# Designing a helical minibinder against an LprI-like domain

The site posed a problem of mixed chemistry. Leucine, isoleucine and methionine side chains lay among acidic residues, an arginine and loops with exposed backbone. A binder had to cover the nonpolar surface while offering partners to the polar groups that it cut off from water.

The target was a lysozyme inhibitor LprI-like N-terminal domain-containing protein from Paraburkholderia.

Target sequence: MMRHIKKSAASILMLLVPLLFHSTASGKTIYSVGFDYRKAVPSSVYFAGKSHKEVDHLCETGEHASTADIAACSQRDYEIIFAKLKSKIKSLEDGFKKDDAELKAEDNPIASPYFEKGQNAWIEFRDNQCYAETYSLGEASMRYMTFWDCMARITRERLDDLDSAKD

Starting binder: MSREEFQELMDEYAAAIDAGDVEKAREAADAMKELLDQGGLNFGHVRSYEFAKRYAEKIEANR

Backbone model:
């Protein structure tokens, strides 16, 4: 069905290209196309004209924030939290690797490969969940606010889980 | 209700935020809740409502 539909769509598209140039108001916007968050401009670049204090005030209070500012603030939260998570993961990986030598000497299964695979799977889970939440809206003026809030939220939850043993 | 009706509320929320109209942003978020309570919308709509509500409350608290 999809393969057959794609062939038909390709043929129809070739015949309709001139009409699309003349008649289309374009159905695609930045709020309806697919995107790769890894290619997004960092929030520090978006805020380059503002001091750290100004950005902190804007993001903490929402005072005079546009919808673009709000999305960038959520992206900034994600970037900060993910940097903290990366450091925590590195520390835990080093600890598992250190303990693995003794486990191996005792003929026990080792732990660090599973922790590493688990973290890779978690990244895939987070990315897919946040794309699913966002794309399920269809065309949406709130799509980037929704996406970056999801990224920050799920990343915070992972960091909190890994830190829970400190209690 | 329909996905289109929720999209209109998201557009109203975004426009209210850009205009600095906190009360209208909160009204749009409240309307999203009522639409969600009728059923037939998806998990992404729930998350968008939760964000819109939380952010409007944040702005109100800092006025």
């Amino acid at each position: 069905m999809m393969r057959h539909i794609k062939k038909s769509a390709a043929s129809i598209l070739m015949l309709l290209v001139p009409l699309l140039f003349h008649s289309t108001a374009s159905g695609k916007t930045i709020y309806s196309v697919g995107f790769d968050y890894r290619k997004a401009v960092p929030s520090s670049v978006y805020f380059a004209g503002k001091s750290h204090k100004e950005v902190d005030h804007l993001c903490e209070t929402g005072e005079h924030a546009s919808t673009a500012d709000i999305a960038a603030c959520s992206q900034r939260d994600y970037e900060i939290i993910f940097a903290k998570l990366k450091s925590k993961i590195k520390s835990l990986e080093d600890g598992f690797k250190k303990d693995d030598a003794e486990l191996k000497a005792e003929d026990n299964p080792i732990a660090s490969p599973y922790f590493e695979k688990g973290q890779n799977a978690w990244i895939e889970f987070r990315d897919n969940q946040c794309y699913a939440e966002t794309y399920s809206l269809g065309e949406a003026s709130m799509r980037y606010m929704t996406f970056w809030d999801c990224m920050a939220r799920i990343t915070r939850e992972r960091l909190d889980d890994l830190d829970s043993a400190k209690d | 209700m329909s996905r289109e009706e929720f999209q209109e509320l998201m557009d109203e929320y975004a426009a209210a935020i850009d205009a600095g109209d906190v009360e209208k942003a909160r009204e749009a978020a409240d309307a999203m809740k009522e639409l969600l309570d009728q059923g037939g919308l998806n998990f992404g709509h729930v998350r968008s409502y939760e964000f819109a509500k939380r952010y409007a409350e944040k702005i109100e608290a800092n006025r």

All structures and outcomes were computed, with each effect judged from a predicted interface and none confirmed by experiment.

The binder had 63 residues, so any higher residue number belongs to the target; lower-numbered target residues are labelled as such. The binder's helix 1 ran from the loop around Ser141 to Thr67, while its helix 3 crossed Glu133, Leu137, Asp149 and Ile70. Each variant was made from the incumbent, the best design so far, and compared with it.

## The charged residues and the Ser141 loop

M10Q/R47H was predicted to strengthen binding and became the incumbent. Gln10 lay against Leu137, Ala140 and Met142, as methionine had. Arg47 had formed a salt bridge with Glu133 but sat near the like charge of Arg153, whereas His47 hydrogen-bonded to both. Histidine can donate and accept hydrogen bonds, which may suit a position between opposite charges, although neither substitution was tested alone.

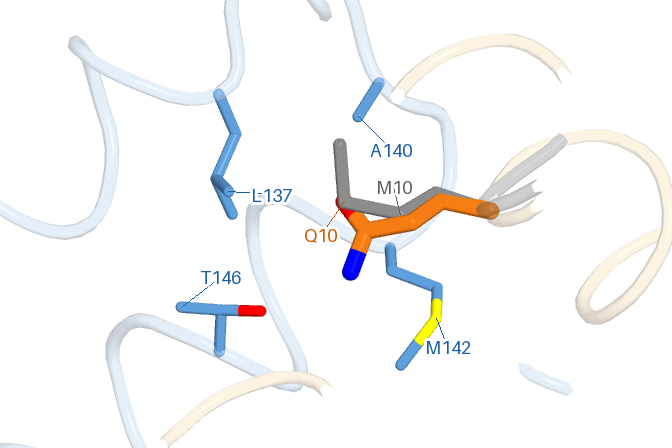
M10Q near target Leu137, Ala140 and Met142, with the old binder laid onto the new pose; close-ups show old side chains in gray, new ones in orange and target residues in blue. Here and below, any dashes link polar atoms that lie close in one sampled model; the text follows the consensus of the predictions, so the two can differ.

With S48Q/R54N, computed binding went down sharply. Gln48 preserved serine's contact with Leu137 and its hydrogen bond to Thr146. Asn54, short and uncharged, lost arginine's salt bridge to Asp149 and found no stable replacement. That loss was a likely cause, though the extra bulk at position 48 may have contributed.

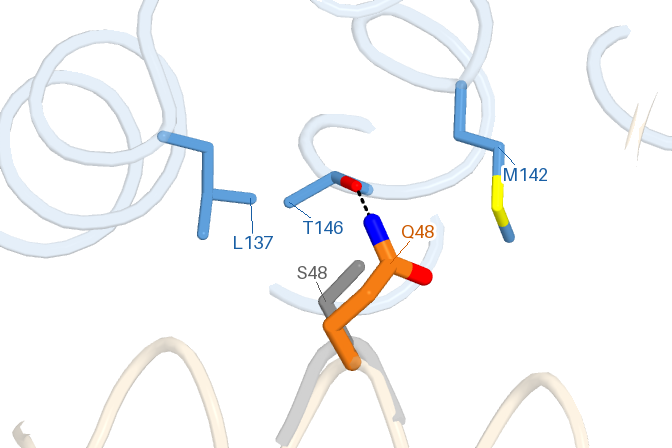
S48Q beside target Leu137, Met142 and Thr146.

Q7E/Q10M/D11E/H45A weakened the modelled interaction. Glu7 and Glu11 retained the hydrogen bonds to the Glu139 backbone and to Ser141, and Met10 kept the same neighbours. Ala45, however, only grazed Leu137, which histidine had covered, and Ser48 lost its contacts with Leu137 and Thr146. Poorer coverage of the leucine, or added negative charge near Glu139, could have been responsible.

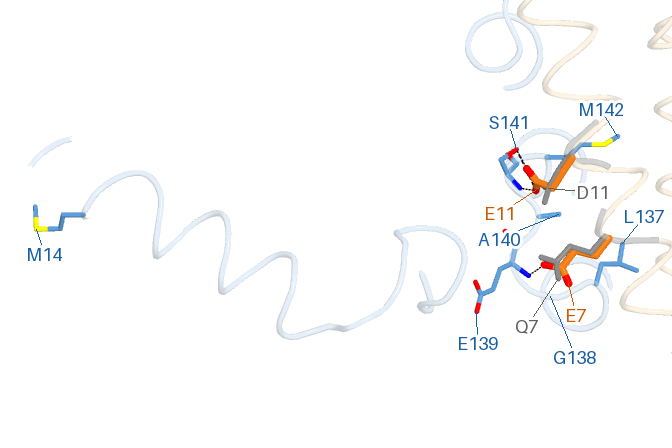
Q7E and D11E along the target stretch from Leu137 to Met142.

Q7L/D11N/H47R/Y55N left computed binding about the same, and the incumbent stayed. Leu7 could not hydrogen-bond to the Glu139 backbone, Asn11 kept the bonds to Ser141, and Asn55 touched Ile70 but no longer target Gly62. Arg47 recovered both its salt bridge to Glu133 and its proximity to Arg153. Gains and losses may have cancelled, but the result cautioned against crediting histidine alone for the earlier improvement.

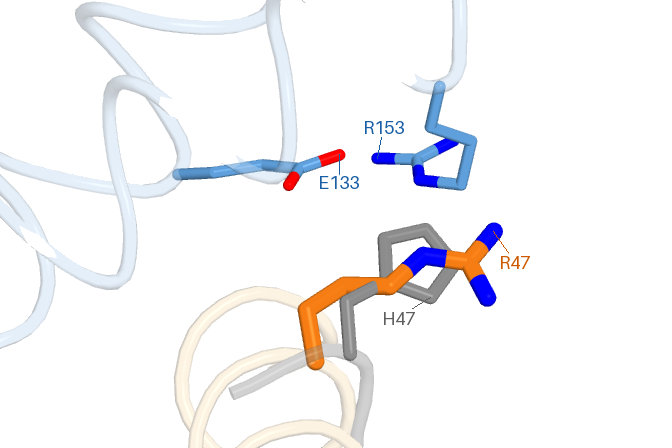
H47R beside target Glu133 and Arg153.

## Helix 3 along Ile70 and Leu137

Y55Q was predicted to be advantageous and was carried forward. Tyrosine had rested against target Gly62 and Ile70, while glutamine touched only Ile70. The gain belonged to this single substitution, yet no new contact explained it. A slimmer, flexible polar side chain may simply have fitted this edge more easily.

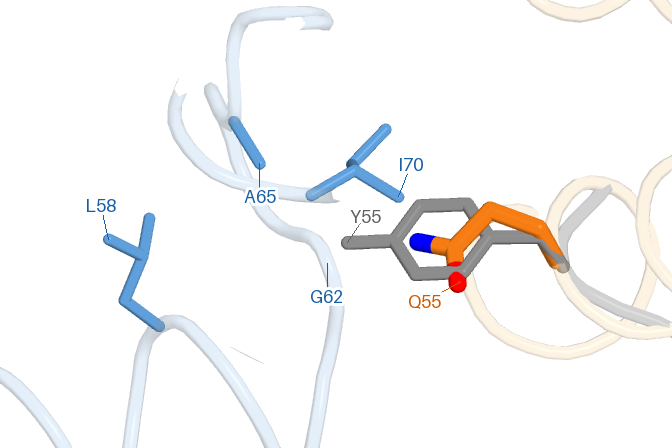
Y55Q near target Gly62, Ala65 and Ile70.

The modelled interaction got much weaker with A14K/F43W/F51Q/Q55I. Lys14 added a contact with Thr67, Trp43 added one with Ala132, and Ile55 stayed on Ile70. Phe51 had spanned Ile70, Met145 and Asp149; Gln51 gained a hydrogen bond to the Met145 backbone but no longer reached Ile70. Helix 1 also lost contacts with Ala140 and the Ser141 backbone. Replacing a ring with an amide on a largely nonpolar surface plausibly accounted for part of the drop.

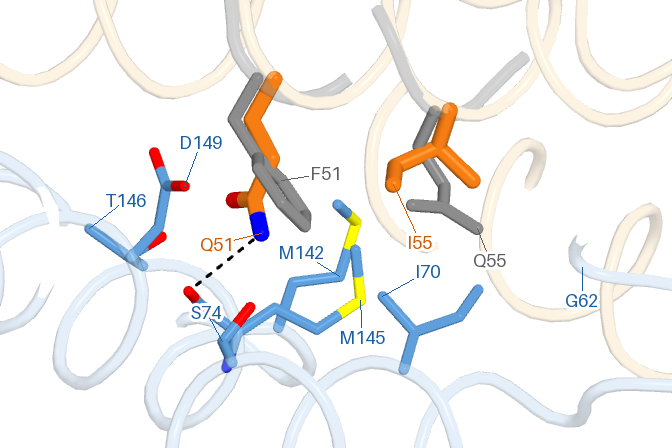
F51Q and Q55I near target Ile70, Met145 and Asp149.

Computed binding went up with R3P/Y13F/G44P/S48A, and this variant became the incumbent. Pro3 gave up arginine's marginal contact with Ser136, and Phe13 remained on Met142 without tyrosine's hydroxyl. Pro44 settled against Glu133 and Leu137, which glycine had only skimmed. Ala48 stayed beside Leu137 but surrendered the hydrogen bond to Thr146, and Ile17 gained a contact with Ile70. Better nonpolar coverage and a stiffer start to helix 3 were reasonable explanations, though the credit could not be divided.

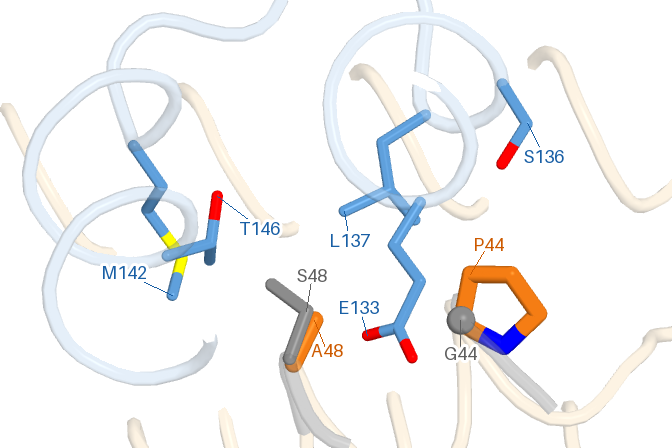
S48A and G44P near target Glu133, Leu137 and Thr146.

## Helix 1 between Met142 and Thr67

Q10I/D18V was predicted to weaken binding greatly. Ile10 added Leu137 to the contacts glutamine now made with Ala140 and Met142, but Gln7 lost its bond to the Glu139 backbone. Asp18 had hydrogen-bonded to both the backbone and side chain of Thr67, and valine scarcely reached that residue. A carboxylate can accept hydrogen bonds from an amide and a hydroxyl together, so its removal probably cost an anchor.

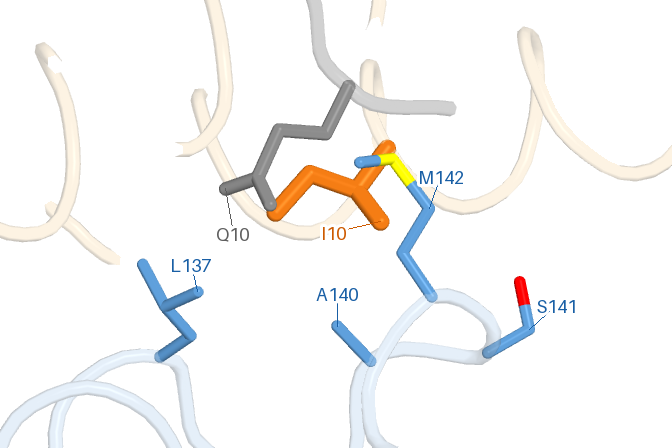
Q10I among target Leu137, Ala140 and Met142.

F6T/D18A/F51L/I59A was predicted to be severely damaging, and the binder could not be placed reliably on the target. In the incumbent, Phe6 had brushed Leu137, Asp18 had held Thr67, and Ile59 had touched target Gly62. Phe51 had covered Ile70, Met142, Met145 and Asp149. Every replacement was smaller, suggesting that too much support went at once, but the new contacts could not be interpreted.

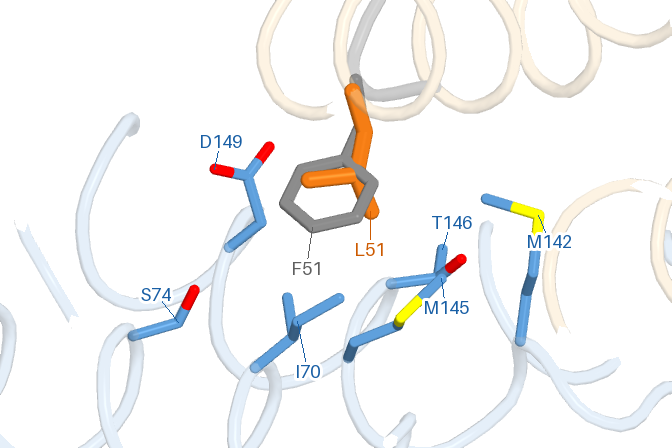
F51L with target Ile70, Met142, Met145 and Asp149.

Q10F/D11N made the modelled interaction weaker. Phe10 kept Met142 but left Ala140 for Met145 and Thr146. Asn11 lost aspartate's hydrogen bonds to Ser141, and Ala14 lost contact with that serine too. Since asparagine had maintained those bonds in an earlier variant, the bulky ring may have displaced helix 1 from the loop.

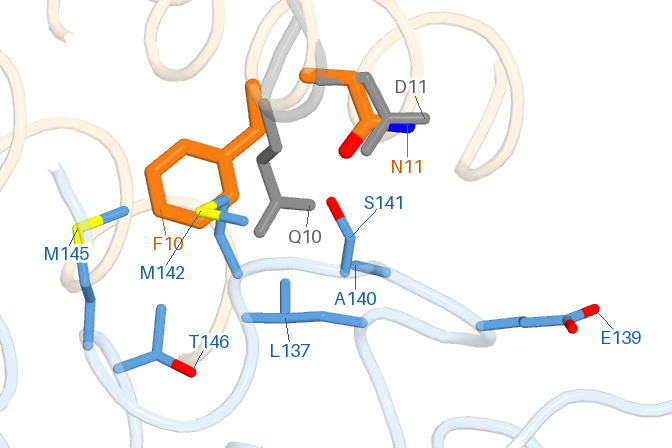
Q10F and D11N near target Ala140, Ser141, Met142 and Met145.

Computed binding fell steeply with Q10M/D18T. Met10 added a contact with Leu137, while Gln7 again lost its bond to the Glu139 backbone. Thr18, despite its hydroxyl, reproduced none of aspartate's hydrogen bonds and hardly met Thr67. Polarity alone thus seemed insufficient at position 18, although methionine may have shared the blame.

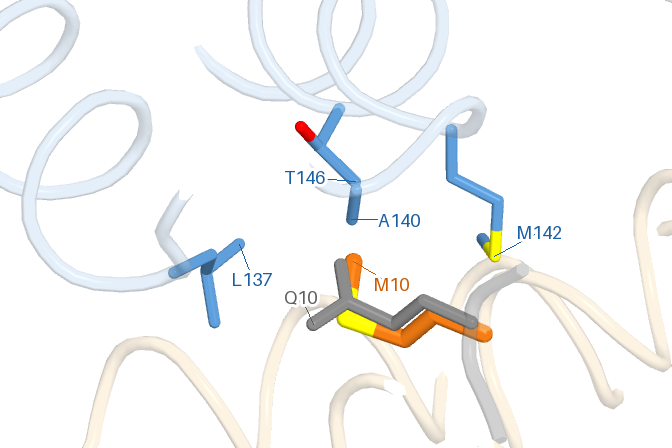
Q10M near target Leu137, Ala140 and Met142.

For A14L/I17T/A52L/N62V, the prediction was much weaker binding. Leu14 contacted Met142 and Met145 instead of Ser141, and Leu52 pressed more fully against Met142. Val62 kept target Thr61 and added target Glu63. Thr17 lost isoleucine's contact with Thr67 and only grazed Ile70, while Gln7, Gln10 and Asp11 each lost a contact with the Ser141 loop. The added bulk may have unseated helix 1 just as its hold on Ile70 was reduced.

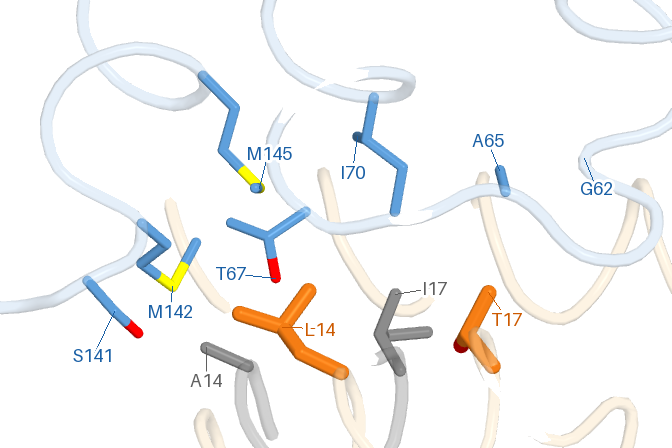
A14L and I17T near target Thr67, Ile70, Ser141, Met142 and Met145.

## The Met145 surface and its polar borders

F51W was predicted to weaken binding. Tryptophan touched the same residues as phenylalanine, namely Ile70, Met142, Met145 and Asp149, but Ile17 lost its contact with Ile70. Because this substitution stood alone, it showed that a larger aromatic was less favorable here, perhaps because it crowded the neighbouring helix.

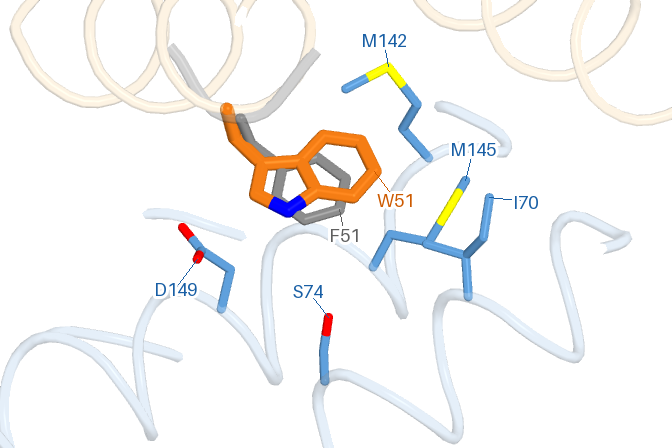
F51W against target Ile70, Met142, Met145 and Asp149.

Q10T/H47N/I59H/N62V brought a large fall in computed binding. Thr10 kept Met142 but lost Ala140, and Asn47 bonded to Glu133 without reaching Arg153. His59 gained a hydrogen bond to the backbone of target Gly62, and Val62 added a contact with target Glu63. Ala14, Ile17 and Pro44 lost contact with Ser141, Ile70 and Leu137, respectively. Gains at the edge apparently could not offset these more central losses.

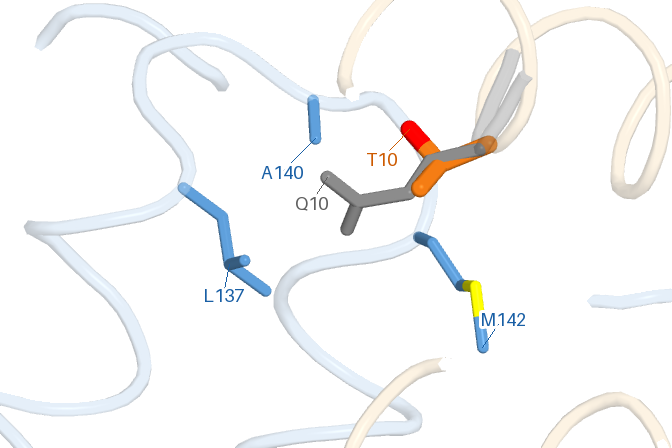
Q10T near target Leu137, Ala140 and Met142.

With F51M/A52M, the modelled interaction became far weaker. Met51 stayed on Met145 and Asp149 and added Thr146, but left Ile70 and Met142. Met52 made firmer contact with Met142 than alanine had, while Ala14 lost Ser141. Flexible nonpolar chains seemed a poor substitute for a flat ring, though crowding at position 52 was also possible.

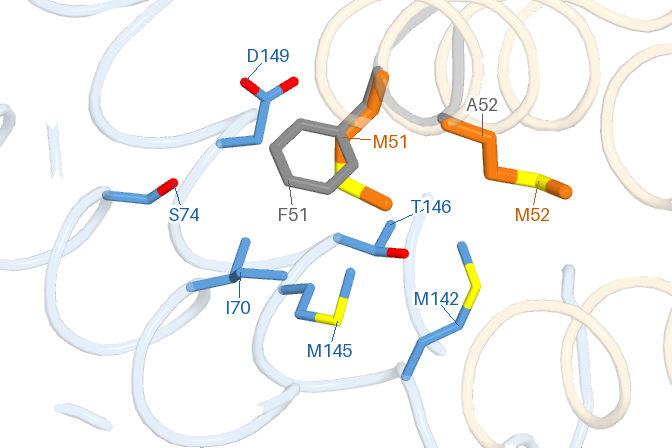
F51M and A52M near target Ile70, Met142, Met145 and Asp149.

Q10S/D11S/F13N/H47D was predicted to be highly damaging, leaving no trustworthy arrangement of the complex. It shortened the side chains that had met Ala140, Ser141 and Met142, and removed the ring that had covered the methionine. It also put an acid where histidine had bonded to Glu133 and Arg153. Lost packing and repulsion from Glu133 were plausible causes, but neither could be confirmed.

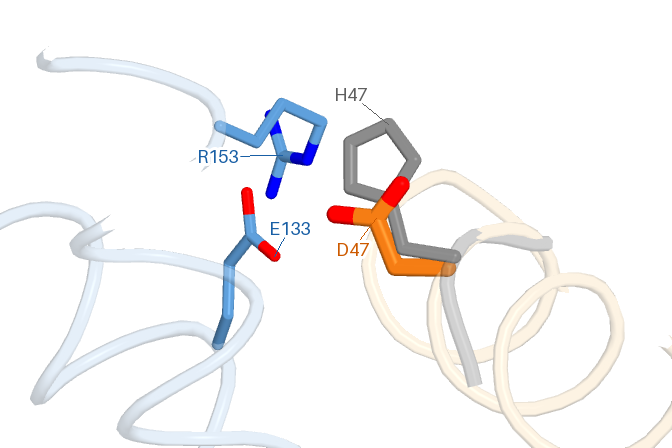
H47D near target Glu133 and Arg153, with the variant laid onto the earlier design's pose.

D11N was predicted to be tolerated, with essentially no change, and was not adopted. Asparagine made the same hydrogen bonds to the backbone and side chain of Ser141 as aspartate. The position therefore appeared to need hydrogen-bonding geometry more than charge, which also pointed to Phe10 as the likelier liability in Q10F/D11N.

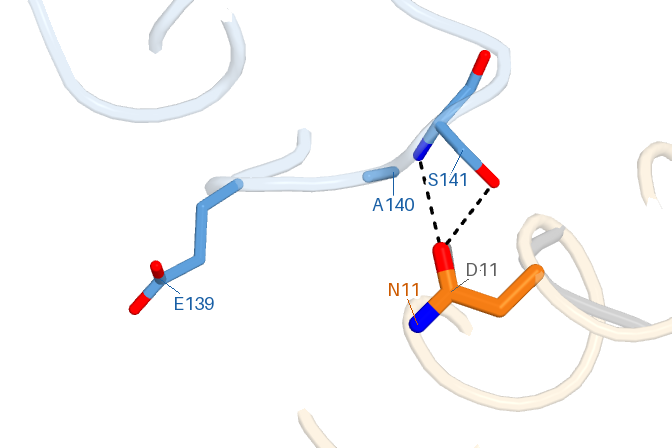
D11N beside target Glu139, Ala140 and Ser141.

Computed binding dropped far below the incumbent's with Q7H/H45T/A48D/F51L. His7 kept the bond to the Glu139 backbone but lost Gly138, and Thr45 still touched Leu137. Asp48 traded alanine's contact with Leu137 for a hydrogen bond to Thr146, while Leu51 fell short of Ile70. A charge beside nonpolar surface and the shorter reach at position 51 were both likely costs.

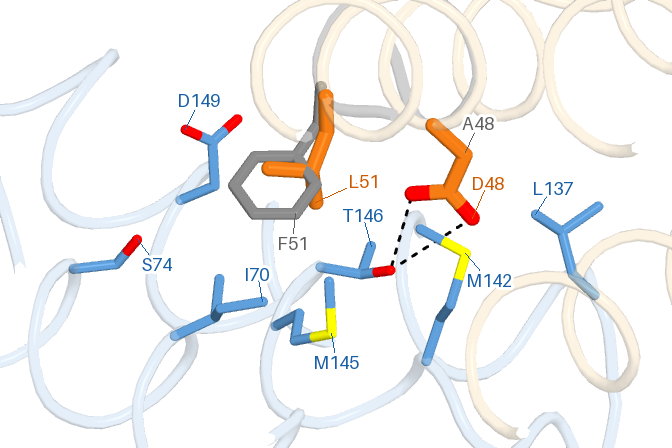
F51L and A48D near target Ile70, Leu137, Thr146 and Asp149.

## The interface as a whole

The best design overall was the incumbent established by R3P/Y13F/G44P/S48A, which also carried M10Q/R47H and Y55Q. It was predicted to bind far more strongly than the starting design, and its interface was modelled with confidence.

Final binder: MSPEEFQELQDEFAAAIDAGDVEKAREAADAMKELLDQGGLNFPHVHAYEFAKRQAEKIEANR

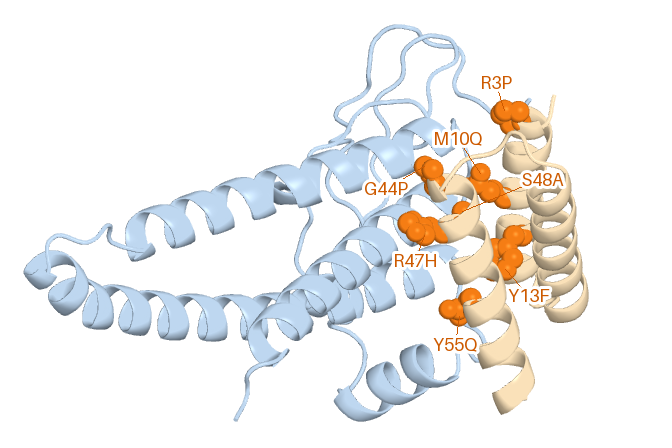
The whole final complex, with the target in pale blue, the binder in pale orange and side chains that differ from the start as orange spheres.

The predictions favored a closely fitted nonpolar centre. Phe51 spanned Ile70, Met142 and Met145, supported by Phe13 on Met142, Ile17 on Ile70, and Pro44, His45 and Ala48 around Leu137. Every variant that replaced Phe51 fared worse, although only tryptophan was tested alone.

Around that centre, they favored well-placed polar partners: Gln7 for the Glu139 backbone, aspartate or asparagine at position 11 for Ser141, Asp18 for Thr67, and Arg54 for Asp149. Histidine suited position 47 between Glu133 and Arg153, without a proven advantage over arginine. Glutamine was preferred to tyrosine at position 55 and was present at position 10 in every improved design.

The predictions argued against removing Asp18 or Arg54, placing acids at positions 47 or 48, and adding bulk at positions 10, 14, 48 or 52. Most of these warnings came from combined substitutions and remained inferences. Extra contacts often accompanied weaker computed binding when existing ones were lost, so the favored side chains were those that let both helices stay seated together.